# A minibinder for an Fe-S hydrogenase subunit

The starting design is a helical minibinder of 74 residues. It rests mainly through its second and third helices on its target, an Fe-S-cluster-containing hydrogenase subunit from the Terrabacteria group.

Target sequence: MTQYGMLIDTKRCVACGTCVVGCKVENNLPKDMWYNRVVNVGGENPDSPSGTYAARDLAMGAYTMACQHCSNPACVEVCPTGASWKDTETGLVLINSDDCIGCGACLNACPYDVRRLQEGEPVSYTGFDMGGQGAPVHKANVMEKCTFCAHRVVDGELPFCVTVCPARARIFGDLEDPESEISKKLAEREYEQLLTEAGTEPNVYLLK

Starting design: GYERFRRYLRRRYRLSEDDALILFALYAIGLAYRRNGFRSDREAFRRLRMAAAARLAASGKFDAFLRFYRRFIQ

Backbone model:
Amino acid sequence: MTQYGMLIDTKRCVACGTCVVGCKVENNLPKDMWYNRVVNVGGENPDSPSGTYAARDLAMGAYTMACQHCSNPACVEVCPTGASWKDTETGLVLINSDDCIGCGACLNACPYDVRRLQEGEPVSYTGFDMGGQGAPVHKANVMEKCTFCAHRVVDGELPFCVTVCPARARIFGDLEDPESEISKKLAEREYEQLLTEAGTEPNVYLLK
Amino acid sequence: GYERFRRYLRRRYRLSEDDALILFALYAIGLAYRRNGFRSDREAFRRLRMAAAARLAASGKFDAFLRFYRRFIQ
């Protein structure tokens, strides 16, 4: 049994947005589509694409917000077609674009506000396909979000946001494996998770 | 901090927020690559450079990309 998760070390993160841009490149995201956002703690609101201010305790530094790939995902529960689903082999929460009707139920149910409808025909960000091998194909009027780079993970690669982080603030791995680097870090460091009171059981951890 | 530098890029080169972000991301990964004390994936740097160049060219700002690249990356 596998449950992939991610750590973001808020003491190492410098809020540079490299992971946000890397995600855009790797997933060939259309002009106005972003899966990941920089979040600054303490009331400061940087100029970042689609950045979302989140009120946090002042002890935390910077981090980024994307899908939490929850163990009890509200977005899957409310999806009328089953397009939103949780892969039991990996723990990833995914969207089958062929089944998505664009209704927005999942966006309204997600406490993290990490889903975005692709409105209208996708417009290329750079004028060429900049995505990695197997990157998502984008369609008009389909819901989108971070996939943990499922297309890379199935080939044993890391999400691109991990690869590009210049501060090495991100660790990805199997939370069900006690010998994984992610599990060992969680045993060693203080951490928190966002909005645990919503009961979705998020799988992204913020190291303190 | 980084917020001030990103705002500087936006003003200096007359960029959208998105275009300034992509240039700053290239700057950040480029610093890590050059300093050897923290190494970034060389392929990742190359892909971000290509995307940044193409994005700015599409915005009519390729000369700005070259001036930025010469000053801050090379």

Binder helix 2 lies across the target's C16, T18, V21 and W34 and extends to V164 and P166. Helix 3 meets the target loop around Y125 to M130, and its R47 forms a salt bridge with target E26.

All structures and effects on binding here are computed, not measured. Each step mutates the best design so far and is compared with it.

## The ends of the helices

Does binding survive Y2L and D18W intact? No, it is predicted to weaken greatly. Binder Y2 originally rests on target V14, and D18 on target W34. With a smaller side chain at one site and a bulky ring at the other, the binder cannot be placed reliably, and neither mutation can be blamed alone.

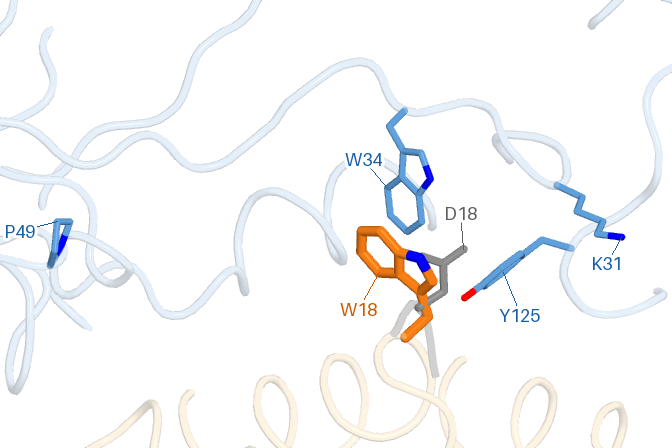
D18W near target W34, P49 and Y125, with the old side chain gray, the new one orange and target residues blue. In every panel, a dashed line is a polar contact in that particular model; some don't hold up in repeat predictions, and the text doesn't count them.

Does D41Y strengthen or weaken the complex? It strengthens the modelled complex and is carried forward. The aspartate in helix 3 only grazes target T163, whereas the tyrosine lies against target V164 and P166 and hydrogen-bonds to the backbone of C165. Binder A44 loses touch with target F160. This largely nonpolar patch may simply prefer an uncharged neighbour.

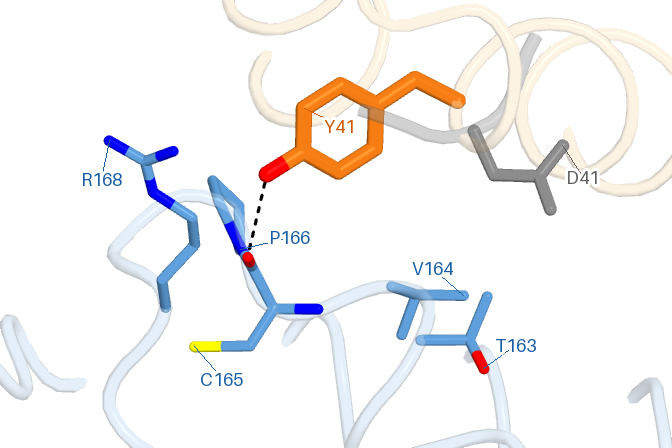
D41Y beside target V164, C165 and P166.

## The centre of the interface

Tighter or looser binding after Y2M and A51F? Tighter, by prediction, and both mutations are kept. In helix 3, alanine hardly reaches the target, while phenylalanine fills the space among target V21, K24, V25, Y125, T126 and M130. Binder M2 retains target V14 but gives up C16. Burying the new ring is the likelier source of the gain, though the two mutations are not tested apart.

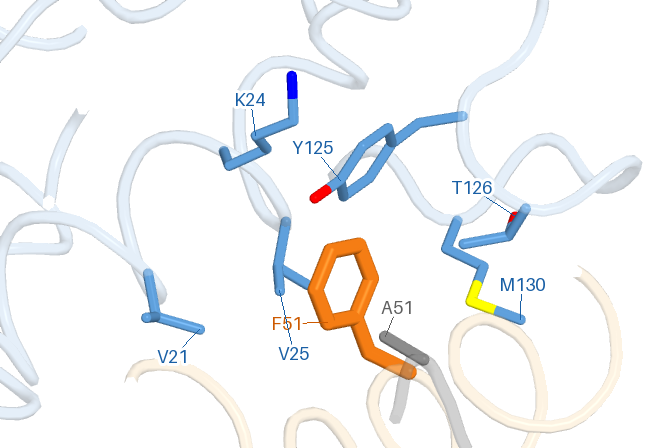
A51F among target V21, K24, V25, Y125, T126 and M130.

What is the expected effect of A25V and L48H? They are expected to diminish binding sharply. Binder A25 sits against target T18 and V21, and L48 lightly brushes the same target helix. The variant has no dependable bound arrangement. Valine may crowd a tight spot, histidine may be too polar for its surroundings, or both.

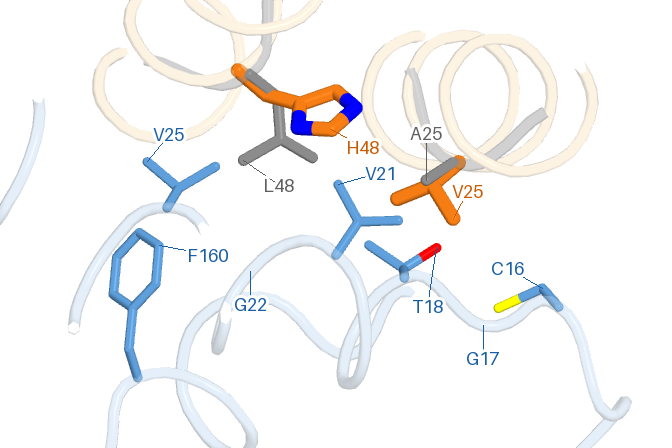
L48H and A25V near target T18, V21, G22 and V25.

## Around the target's P166 loop

Compared with the best design so far, does the version with A32D and Y41R bind better? No, predicted binding declines steeply. Binder position 32 trades its contact with target P166 for a salt bridge to R168, while R41 keeps neither the tyrosine's packing nor its hydrogen bond. The binder shifts, pulling its L21 off target V21. The new charge pair apparently cannot make up for these losses.

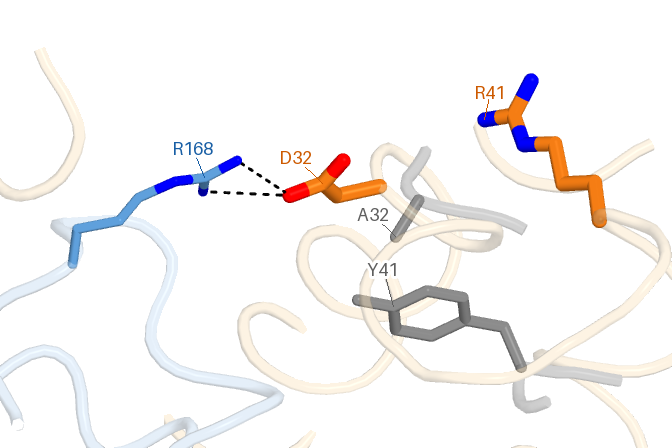
Y41R and A32D with target R168.

Weaker or stronger: the binder with N36S and Y41T? Neither, in the prediction, so the best design so far stays. Binder position 36 has no lasting contact either way, and T41 loses the tyrosine's hold on target C165 and P166. This suggests that the gain from D41Y may owe as much to removing aspartate as to adding a ring.

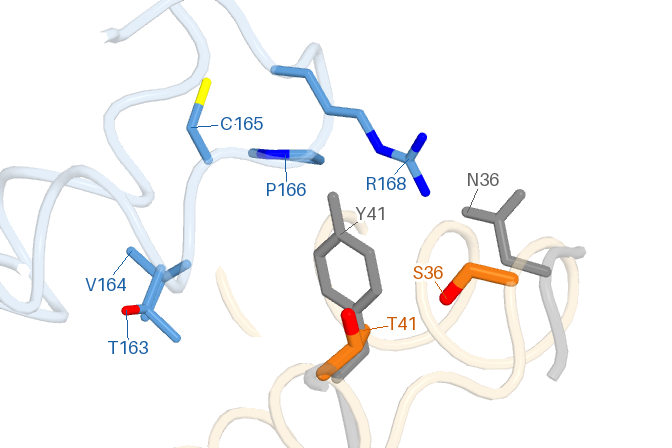
Y41T and N36S near target V164, C165 and P166.

Does binding survive N36Y intact? No, it is predicted to become much weaker. The asparagine, late in helix 2, makes no consistent contact with the target, yet with tyrosine there the binder has no convincing placement. The contacts do not explain this result.

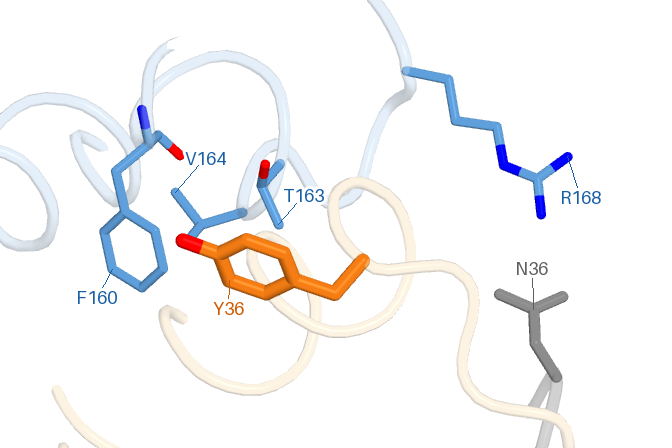
N36Y near target F160, T163, V164 and R168.

## The target's C16 and Y125 loops

Do E3Y, F24S, F38R and K61E strengthen or weaken the complex? They do neither to the modelled complex and are not kept. Binder Y3 gains contact with target D47, and S24 replaces the ring's packing against target C16 with a hydrogen bond to its backbone. However, binder R38 brings a positive charge close to target R168, and E61 stays out of the interface. Gains and costs may cancel.

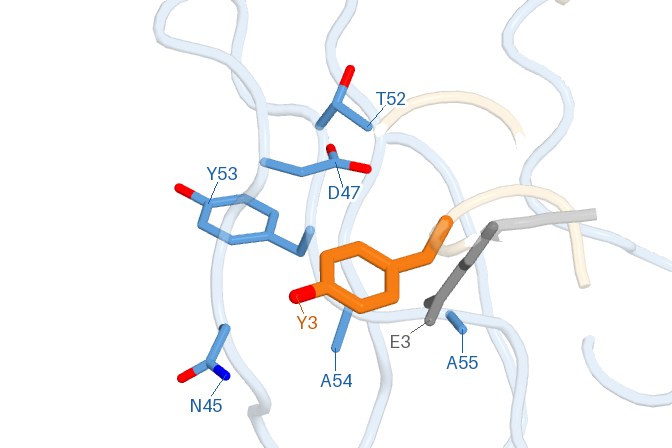
E3Y near target D47 and Y53.

Tighter or looser binding after L21Y and N36W? Neither, really, as computed, and the pair is set aside. Binder L21 touches target V21, P49 and S50, whereas the tyrosine lies against G17. Binder W36 just brushes target P166. Since tryptophan is tolerated here, bulk alone is unlikely to explain the N36Y result.

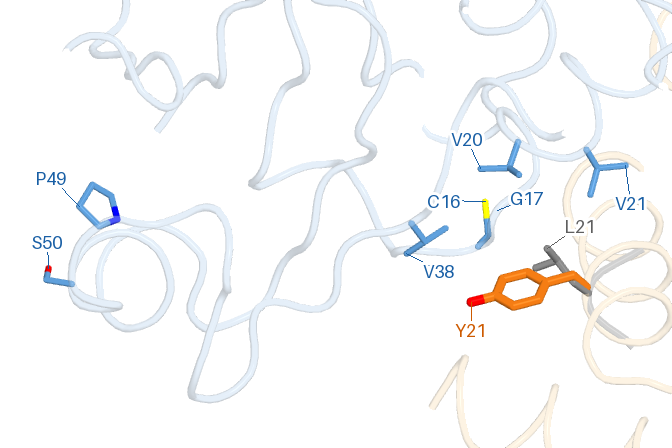
L21Y among target G17, V21, P49 and S50.

What is the expected effect of F38P and R55A? Essentially no change in binding is expected, and they are not adopted. In the binder's loop, proline gives up only a faint contact with target R168. Binder A55 loses the arginine's hydrogen bond to the backbone of target Y125 but still touches that residue. Binder D18 and D19 now also reach Y125, which may compensate.

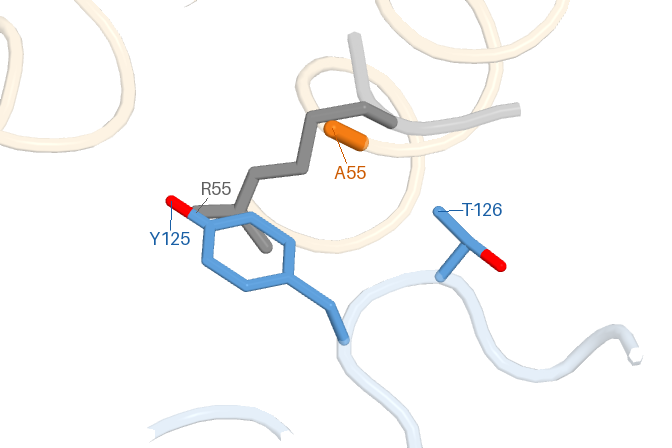
R55A beside target Y125 and T126.

Compared with the best design so far, does R55A alone improve binding? No, predicted binding is on a par, so arginine stays. Again the backbone hydrogen bond disappears, while binder D18 settles against target Y125 and D19 hydrogen-bonds to it. The long, charged side chain appears dispensable.

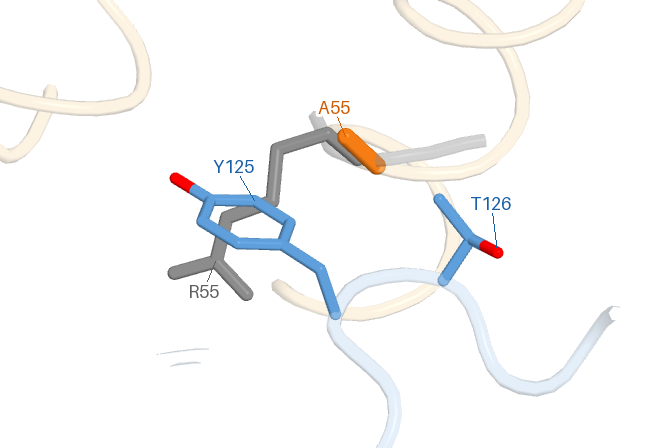
R55A as a single mutation, with target Y125 and T126.

## Along the target's T18 to E26 helix

Weaker or stronger: the binder with R6Y, A25H, A28I and M50Y? Far weaker, by prediction. Beforehand, binder A25 fits against target T18 and V21, A28 against target C16, and M50 against target M130, while R6 skims target S50. Afterwards no trustworthy complex emerges. Enlarging two close-fitting alanines plausibly holds helix 2 off the surface, although any of the four mutations could contribute.

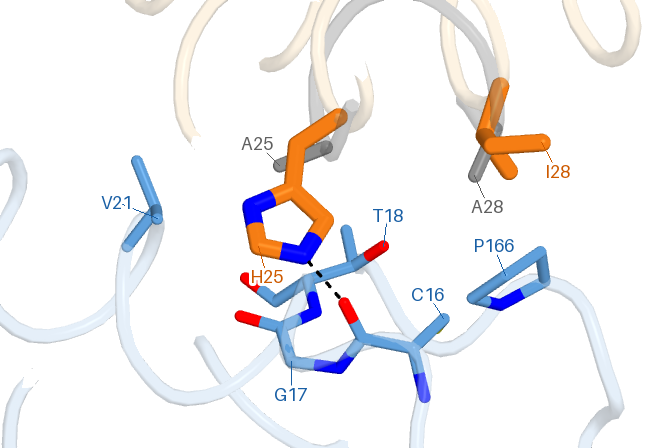
A25H and A28I near target C16, T18 and V21.

Does binding survive A25T, N36W, Y41E and R55Y intact? No, computed binding falls a long way. The binder's position becomes too uncertain to tell what remains of its contacts with target T18 and V21, C165 and P166, or Y125. Threonine may crowd the alanine's site, and glutamate returns a negative charge to binder position 41. All three replacements of A25 accompany large predicted losses, but always alongside other mutations.

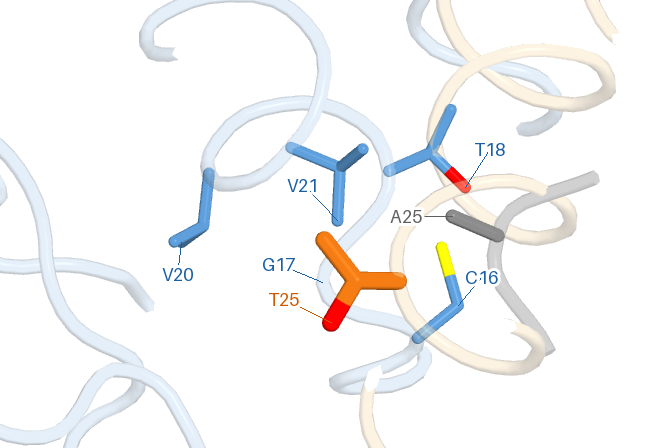
A25T beside target T18 and V21.

Does R47P strengthen or weaken the complex? It greatly weakens the modelled complex. The arginine lies along target V25 and F160, pairs with E26 and hydrogen-bonds to the backbone of M130, despite the nearby positive charge of target R152. Proline keeps only the V25 contact, and the binder moves. Both the lost polar bonds and proline's tendency to disrupt a helix probably matter.

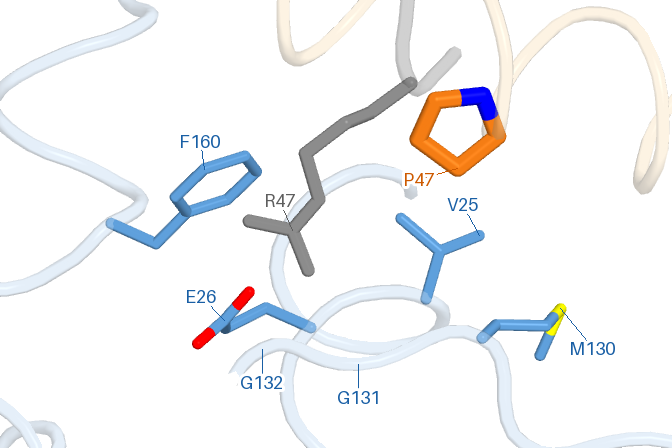
R47P among target V25, E26, M130 and F160.

## The edge at target V14 to C16

Tighter or looser binding after M2Y, F24Q, N36Y and R55A? Tighter, according to the prediction, and all four are kept. Binder Y2 covers target V14, A15 and C16, where methionine reaches only V14. Binder Q24 exchanges packing against target C16 for a hydrogen bond to its backbone, and Y36 lightly touches target P166. With A55, binder D18 and D19 again engage target Y125.

No single mutation earns the credit. Since R55A alone is neutral and N36Y alone is very unfavorable, the changes around target C16 are plausible contributors. The contacts leave open why Y36 is tolerated in this company.

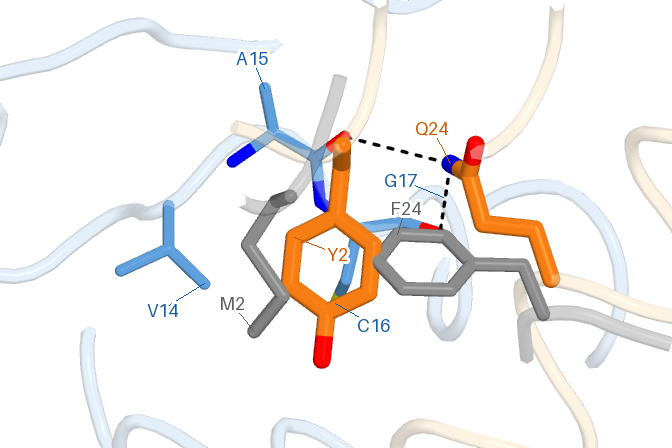
M2Y and F24Q beside target V14, A15, C16 and G17.

## The whole interface

The best design overall differs from the start by F24Q, N36Y, D41Y, A51F and R55A, with position 2 back at tyrosine. It is predicted to bind far better than the start, and its interface is modelled with confidence.

Final design: GYERFRRYLRRRYRLSEDDALILQALYAIGLAYRRYGFRSYREAFRRLRMFAAAALAASGKFDAFLRFYRRFIQ

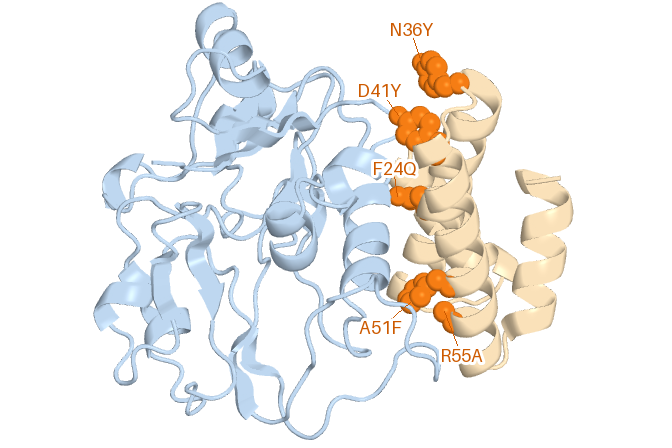
The final complex, with the target pale blue, the binder pale orange and side chains that differ from the start as orange spheres.

What does this target want from a binder? In helix 3, the predictions favor arginine at 47, facing target E26, and probably a large hydrophobic ring at 51, between target V25 and the Y125 loop. They also favor an uncharged residue at 41, where tyrosine reaches the backbone of target C165, although threonine seems to serve too.

In helix 2, they favor keeping small alanines at 25, 28 and 32, on evidence from combined mutations. Binder position 24 can be polar and bond to the backbone of target C16, while tyrosine at 2 covers the same loop. Alanine suffices at 55.

The predictions argue against proline at 47 and, less directly, against extra bulk at 25 or 28, histidine at 48, and charge at 32 or 41. Tyrosine at 36 calls for caution, because its predicted effect depends on the mutations that accompany it.